# Tuning an antibody against a Rhodococcus cupin protein

The target is a cupin domain-containing protein from Rhodococcus, possibly just one domain of it. Its site combines strands, loops and a short helical stretch, with acidic and basic side chains close together. The binder is an antibody Fv, numbered sequentially along each chain.

Target sequence: MAWSTDPAQPVSVTGDDPAPGVPSLLPAVGETRLIILTLPPDSTMAEPTFDGPGYVAEQLAHSPGLAETFEPNGMHRTPTIDYTLVLDGDVTLELDNEVTTDLHPGDLVVQNATRHAWRNRSGRTVTLAAILIGTKQEN

Starting heavy and light chains: VH: EVKLLESGGGLVQPGGSLKLSCAASGFTFRLYRMNWVRQAPGKGLEWIGEILIFTDTTNYTPSLKDKFIISRDNAKNTLYLQMIKVRSEDTALYYCVRIRPGDSSFASWGQGTLVTVSA VL: QAVVTQESALTTSPGETVTLTCRSSTGAVTTSHYANWVQEKPDHLFTGLIGGTSNRVPGVPARFSGSLIGDKAALTITGAQTEDEAIYFCALLYNDLWVFGGGTKLTVL

A model of the two together, with the target as the first chain:
Amino acid sequence: MAWSTDPAQPVSVTGDDPAPGVPSLLPAVGETRLIILTLPPDSTMAEPTFDGPGYVAEQLAHSPGLAETFEPNGMHRTPTIDYTLVLDGDVTLELDNEVTTDLHPGDLVVQNATRHAWRNRSGRTVTLAAILIGTKQEN
Amino acid sequence: EVKLLESGGGLVQPGGSLKLSCAASGFTFRLYRMNWVRQAPGKGLEWIGEILIFTDTTNYTPSLKDKFIISRDNAKNTLYLQMIKVRSEDTALYYCVRIRPGDSSFASWGQGTLVTVSA
Amino acid sequence: QAVVTQESALTTSPGETVTLTCRSSTGAVTTSHYANWVQEKPDHLFTGLIGGTSNRVPGVPARFSGSLIGDKAALTITGAQTEDEAIYFCALLYNDLWVFGGGTKLTVL
Repeated sequence: MAWSTDPAQPVSVTGDDPAPGVPSLLPAVGETRLIILTLPPDSTMAEPTFDGPGYVAEQLAHSPGLAETFEPNGMHRTPTIDYTLVLDGDVTLELDNEVTTDLHPGDLVVQNATRHAWRNRSGRTVTLAAILIGTKQEN
Repeated sequence: EVKLLESGGGLVQPGGSLKLSCAASGFTFRLYRMNWVRQAPGKGLEWIGEILIFTDTTNYTPSLKDKFIISRDNAKNTLYLQMIKVRSEDTALYYCVRIRPGDSSFASWGQGTLVTVSA
Repeated sequence: QAVVTQESALTTSPGETVTLTCRSSTGAVTTSHYANWVQEKPDHLFTGLIGGTSNRVPGVPARFSGSLIGDKAALTITGAQTEDEAIYFCALLYNDLWVFGGGTKLTVL
């Protein structure tokens, strides 16, 4: 997480880095998070030697609040508006009903609390920047 | 113009350590994957590893993991290779290489720095 | 670990078309391997030619082209010149792991 704001406080420009004091990557209503994500190739996670339990433990330690929202198939949904920018590499966005979109560096996606997965069908790690804006949870 | 200049090579005893540097100029260093590649005398090329943008995530050739540590200082436009417990087979020219983002081409190479591990 | 195999040596003449190949021990080379071609000239002068299978690095002469031919990556030099005498390495990407071939010594006579 690279940056955060707190809606309960006046927004101001300071020299202080707020990220160390934030307990969860999932923003509360009106909060924001700026997150830099790396995604290894999907085939790396499918290898017989891949440490699935170790990977999950690392995600829980380094992505608290957010890692817990993931289904076993990699799909997740959060009560957020997400602005996601592809910084490096290629990635596929999967939505419900097998709808997919291929994305390249410089592409931007806006998601409104949609259920989705990021799929890396390439041979190289992809880097994304995501801005999450906390919203009210809907029925 | 892209310039990559390796330094820090020299003679080192087996079991010793050495830290190589690569000074980069002519591009926005923090926005590029950077790599180390080596060539032992009379041999071909061996990829050592890379460091990614922003997160500084590193990937290594598996047999070299834990022997080498790649790091970068974006404020100094400098890439580093820390070598740990070197062996005679680590004698080589060590190259700093910039990858182009779109096609992952090994486009820009430094001139190399020689590391000699004395037996 | 995967093994990348190249011809050890090839000979051509100025003006001729020559094709160098790059084979993977794991099967067919695909675009997900991001095949690379790198030229080595004396003394240890390395220049990137091709990345991502077919994308020419800016400034590389148009006579150099990259492709997939059958199960292999290929570097084709159309109208070879005497200055093209060099060692040519290919590299293939295997899930964030680059593997170089042994290199092809090209002689232009």

Heavy Arg33 starts out in a salt bridge with target Asp88, while heavy Leu52 through Thr55 rest against target Thr38, Leu87, Asp88 and Thr125. Both chains contact target Arg124.

All structures and outcomes here come from computation, not experiment. Each design is compared with the template, the best design so far, and its swaps carry forward only if it improves on that template.

## 1. Light Asn95 and Asp96

Bottom line on histidine in place of light Asn95 and threonine in place of light Asp96: poorer predicted binding. The original pair touches target Pro41 and hydrogen-bonds to Ser43, Gly123 and Thr125. The variant cannot be placed reliably, perhaps because a ring and a branched side chain fit this polar network badly.

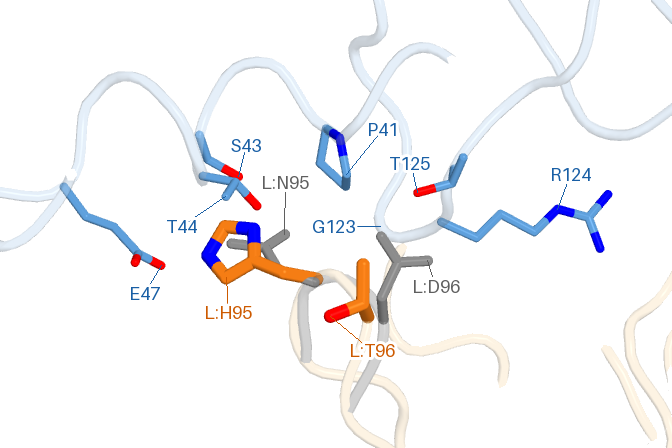
Light Asn95 to histidine and Asp96 to threonine, overlaid on the template pose near target Pro41, Ser43 and Thr125, with old side chains gray, new ones orange and target residues blue. In every panel, a dashed line is a polar contact in that particular model; some don't hold up in repeat predictions, and the text doesn't count them.

## 2. Heavy Arg33 and light Tyr34

With serine in place of heavy Arg33 and glutamate in place of light Tyr34, predicted affinity worsens and the pose becomes uncertain. Serine cannot form the salt bridge to target Asp88. Glutamate brings negative charge to where tyrosine hydrogen-bonds with target Asp90 and Arg124, and Asp90 may repel it.

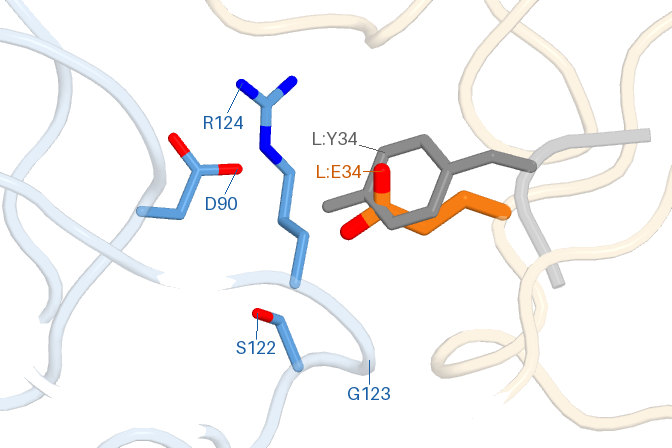
Light Tyr34 to glutamate, with target Asp90 and Arg124.

## 3. Heavy Arg33 and Thr55

Lysine in place of heavy Arg33, with asparagine in place of heavy Thr55, greatly reduces predicted binding. No dependable pose emerges. Lysine keeps the charge but lacks the branched tip of arginine, which reaches both target Asp88 and the Thr125 backbone. Asparagine may also suit target Thr38 less well than threonine does.

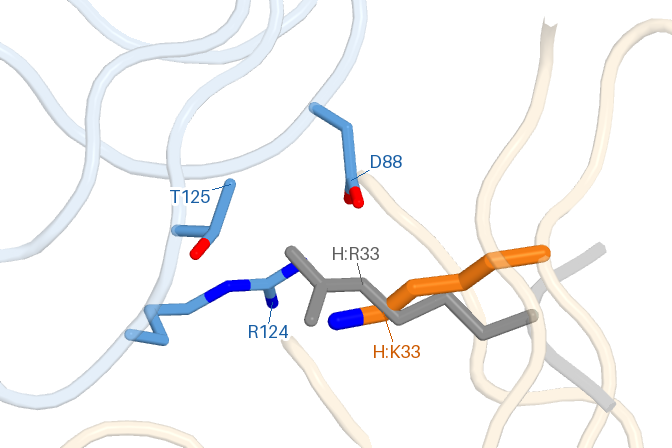
Heavy Arg33 to lysine, with target Asp88, Arg124 and Thr125.

## 4. Heavy Arg33 and light Tyr34

The verdict on leucine in place of heavy Arg33 and serine in place of light Tyr34 is poorer predicted binding. Leucine offers target Asp88 no polar partner, and serine is probably too short to span Asp90 and Arg124. The pose is unresolved, and either swap could be responsible.

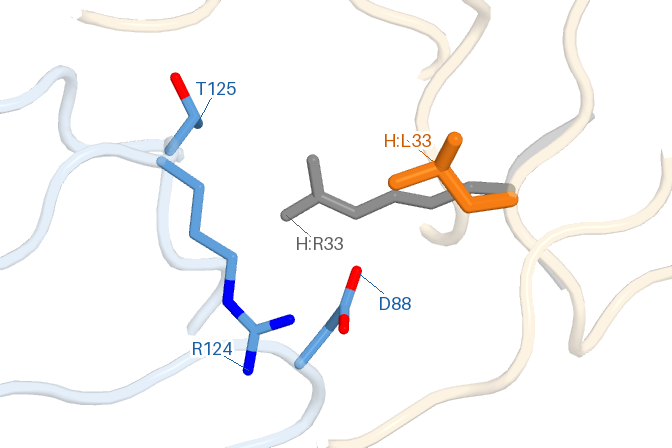
Heavy Arg33 to leucine, overlaid on the template pose beside target Asp88, Arg124 and Thr125.

## 5. Light Ser32 and Leu93

With alanine in place of light Ser32 and phenylalanine in place of light Leu93, predicted affinity falls sharply. Ser32 only grazes target Arg121 to Gly123, whereas Leu93 sits against Gly123 and Arg124. A bulky ring might crowd that loop, but the new pose is too uncertain to tell.

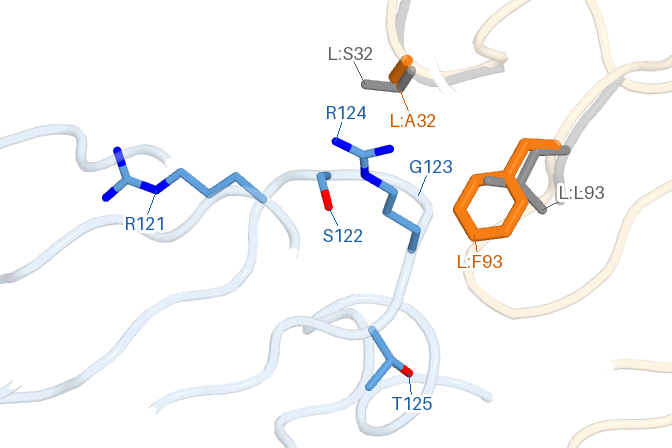
Light Ser32 to alanine and Leu93 to phenylalanine, overlaid on the template pose along target Arg121 to Thr125.

## 6. Heavy Thr57 and Ser104

Tyrosine in place of heavy Thr57, with asparagine in place of heavy Ser104, does essentially nothing to predicted binding. Position 57 makes no lasting target contact either way. Asn104 keeps the hydrogen bond to target Arg124 and also leans against it, as heavy Arg33 now does. Heavy Gly102 loses its backbone bond to Arg124, so gains and losses may cancel.

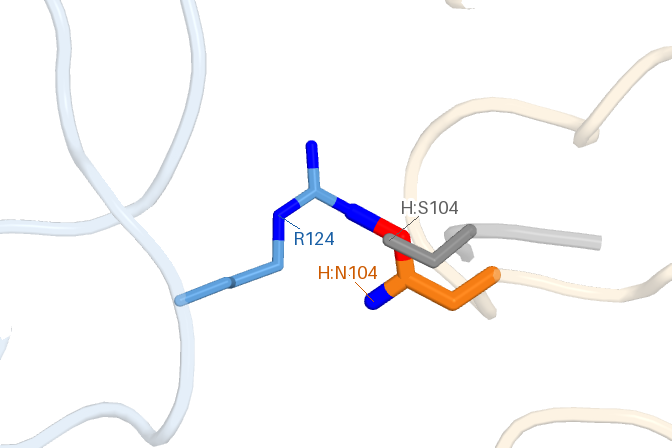
Heavy Ser104 to asparagine, with target Arg124.

## 7. Heavy Arg100 and light Leu93

Bottom line on asparagine in place of heavy Arg100 and valine in place of light Leu93: greatly improved predicted binding. This becomes the template.

Position 100 has no persistent target contact before or after. The smaller Val93 stays against target Gly123 but leaves Arg124, which heavy Arg33 now touches while losing its bond to the Thr125 backbone. Light Asn95 trades contact with target Pro41 for closer packing at Ser43. These shifts hardly explain so large a gain. Less positive charge near Arg124, or less bulk beside its loop, may help.

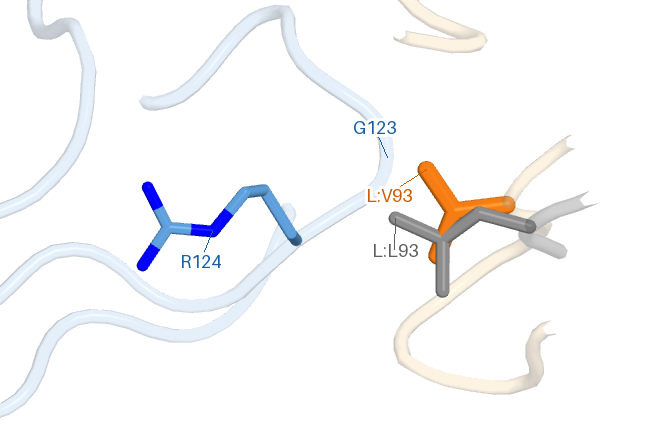
Light Leu93 to valine, with target Gly123 and Arg124.

## 8. Heavy Gly102 and Ser104

With glutamine in place of heavy Gly102 and alanine in place of heavy Ser104, predicted affinity improves, giving a new template. Position 102 gives up a backbone hydrogen bond, by now to target Asp88, and only brushes Pro105. Ala104 replaces a hydrogen bond to target Arg124 with nonpolar contact, which arginine's long stem can accept. Heavy Arg33 moves off Arg124 and regains the Thr125 backbone. Neither swap can be credited alone.

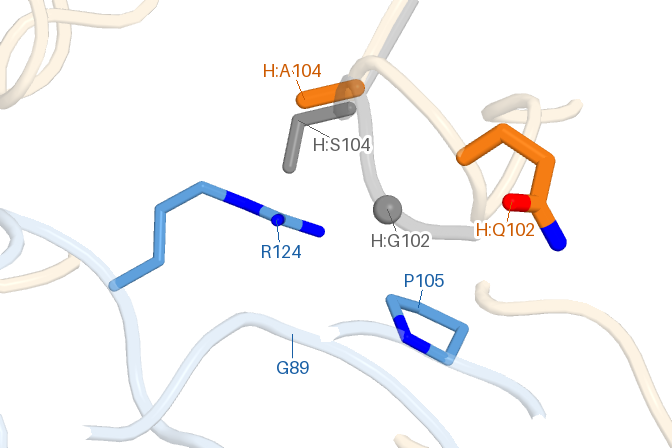
Heavy Gly102 to glutamine and Ser104 to alanine, with target Gly89, Pro105 and Arg124.

## 9. Heavy Gln102 and light Ser32

Serine in place of heavy Gln102, with valine in place of light Ser32, leaves predicted binding essentially unchanged. Position 102 loses only its faint touch on target Pro105. Like the template's serine, Val32 lies against target Ser122 and bonds to Gly123 backbone to backbone, an interaction that needs no hydroxyl.

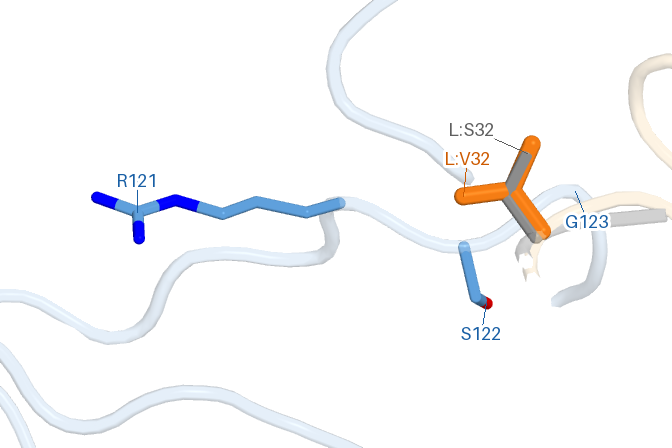
Light Ser32 to valine, with target Arg121, Ser122 and Gly123.

## 10. Light Tyr94

The verdict on lysine in place of light Tyr94 is improved predicted binding, and the template takes this swap. Both residues merely skim target Gly123, so the effect is probably indirect. Neighbouring light Asn95 settles against target Ser43 and gains a hydrogen bond to the Thr44 backbone, while heavy Arg33 gains contact with Arg124 and light Val93 loses it. Lysine may let the light loop sit better against the helix.

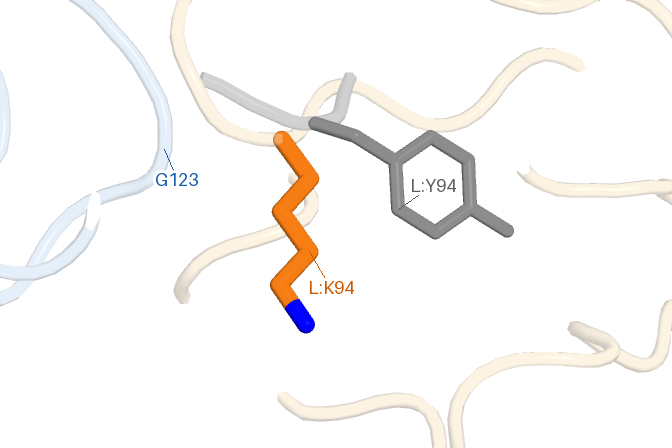
Light Tyr94 to lysine, with target Gly123.

## 11. Heavy Ala104

With valine in place of heavy Ala104, predicted affinity is maintained. Both rest against target Arg124, so there seems to be room for a slightly larger nonpolar group but no reward for it.

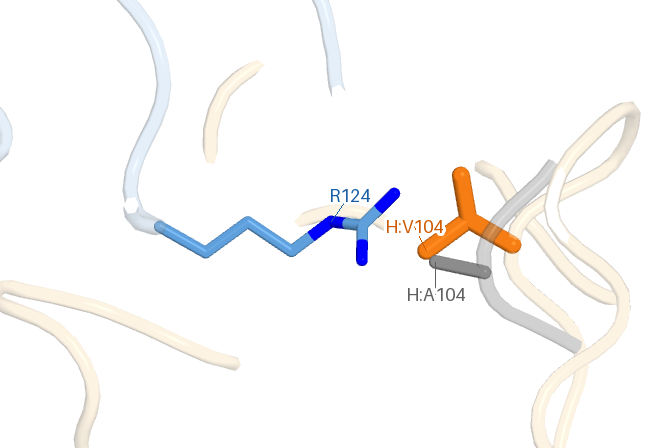
Heavy Ala104 to valine, with target Arg124.

## 12. Light Tyr34 and Asp96

Alanine in place of light Tyr34, with glutamine in place of light Asp96, sharply reduces predicted binding and leaves the pose in doubt. Alanine has neither the hydroxyl that bonds to target Asp90 nor the ring that covers Ser122 and Arg124. Glutamine, longer and uncharged, may disturb aspartate's bonds to target Thr125.

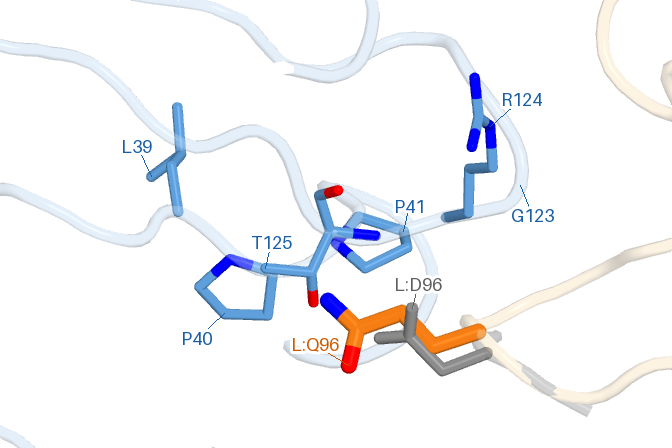
Light Asp96 to glutamine, overlaid on the template pose near target Pro41, Arg124 and Thr125.

## 13. Heavy Arg33 and Pro101

Bottom line on serine in place of heavy Arg33 and tryptophan in place of heavy Pro101: poorer predicted binding. Ser33 hydrogen-bonds to target Asp88, but the salt bridge and the contacts with Arg124 and Thr125 disappear. Trp101 presses against target Pro105, which proline only grazes. That gain, and relief from a like charge beside Arg124, apparently fail to compensate.

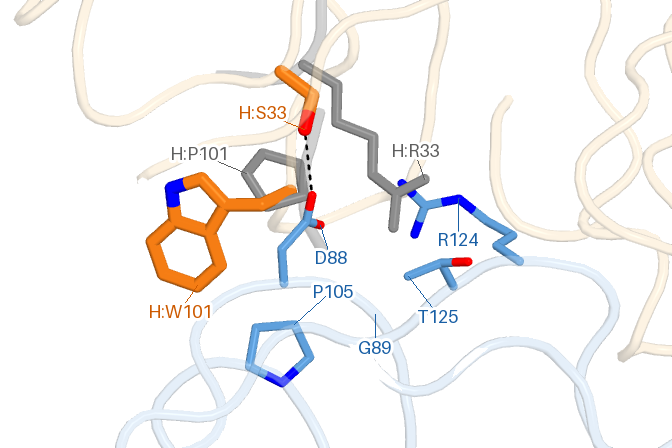
Heavy Arg33 to serine and Pro101 to tryptophan, with target Asp88, Pro105, Arg124 and Thr125.

## 14. Light Tyr34

With arginine in place of light Tyr34, predicted affinity worsens greatly, and no trustworthy pose is found. Arginine could pair with target Asp90, but it would also face Arg124. Glutamate, serine and alanine here also appear in weaker designs, which suggests that the neutral, hydrogen-bonding ring is what suits this mixed-charge patch.

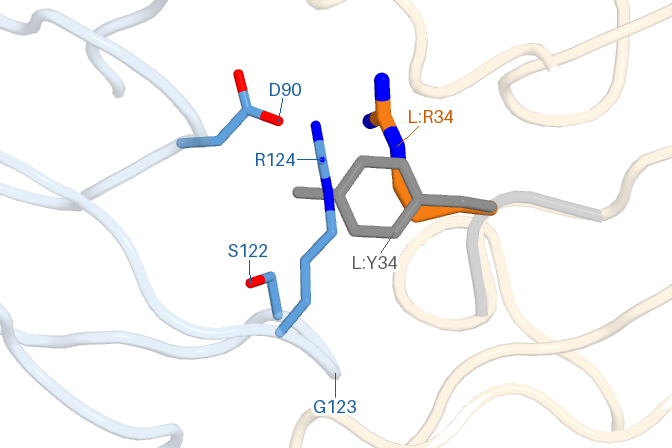
Light Tyr34 to arginine, overlaid on the template pose near target Asp90, Ser122 and Arg124.

## 15. Heavy Arg33 and Phe54

Lysine in place of heavy Arg33, with leucine in place of heavy Phe54, reduces predicted binding. Lys33 keeps the salt bridge to target Asp88 but loses the Thr125 backbone bond and the packing against Arg124, so charge alone may not suffice. Leu54 contacts target Ile36 instead of Leu87. Heavy Ile53 and light Tyr34 also lose packing against target Asp88 and Asp90, respectively.

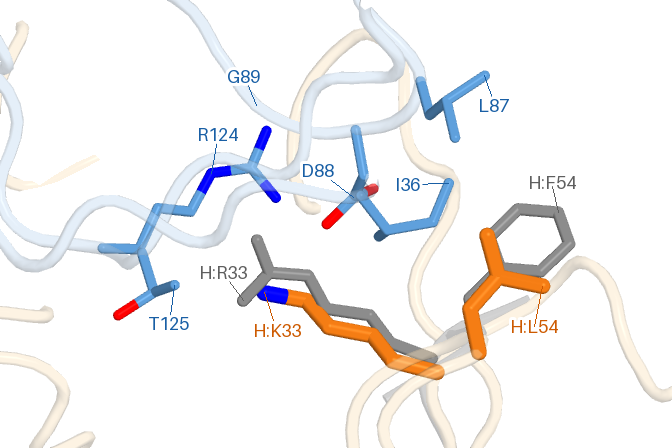
Heavy Arg33 to lysine and Phe54 to leucine, with target Ile36, Leu87, Asp88 and Thr125.

## 16. Heavy Phe54

The verdict on isoleucine in place of heavy Phe54 is that predicted binding is unaffected. It too shifts from target Leu87 to Ile36, and heavy Thr55 leaves Thr38. This tolerance hints that lysine causes the loss in design 15, although leucine is never tested alone.

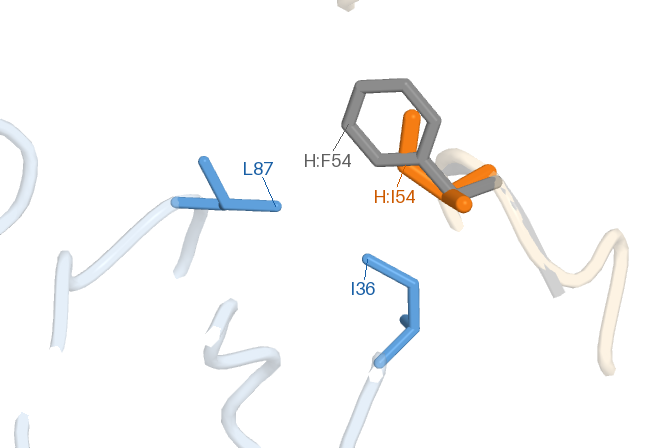
Heavy Phe54 to isoleucine, with target Ile36 and Leu87.

## What this target wants from a binder

The best is design 10, predicted to bind far better than the start, with a confidently modelled interface. It carries heavy Asn100, Gln102 and Ala104, plus light Val93 and Lys94.

Final heavy and light chains: VH: EVKLLESGGGLVQPGGSLKLSCAASGFTFRLYRMNWVRQAPGKGLEWIGEILIFTDTTNYTPSLKDKFIISRDNAKNTLYLQMIKVRSEDTALYYCVRINPQDASFASWGQGTLVTVSA VL: QAVVTQESALTTSPGETVTLTCRSSTGAVTTSHYANWVQEKPDHLFTGLIGGTSNRVPGVPARFSGSLIGDKAALTITGAQTEDEAIYFCALVKNDLWVFGGGTKLTVL

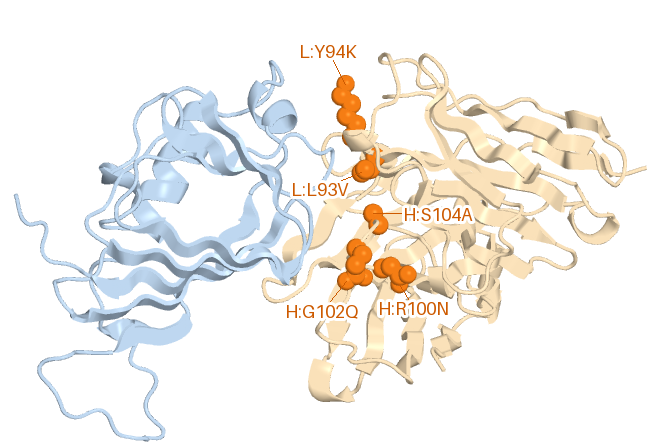
The whole final complex, with the target pale blue, the binder pale orange and side chains that differ from the start as orange spheres.

The predictions favor arginine at heavy 33, linking target Asp88 to the Thr125 backbone, and tyrosine at light 34, spanning target Asp90, Ser122 and Arg124. They also favor keeping light Asn95, which finally bonds to target Ser43, Thr44 and Glu47, and light Asp96, which grips Thr125. Of these four, only Tyr34 is tested alone.

Around that core, they favor compact nonpolar side chains at light 93 and heavy 104, against target Gly123 and Arg124, and lysine over tyrosine at light 94. Heavy 54 accepts phenylalanine or isoleucine, while heavy 57, heavy 102 and light 32 appear tolerant. The predictions discourage replacing heavy Arg33, charging or shrinking light Tyr34 and, more tentatively, adding bulk at light 93 or restoring arginine at heavy 100.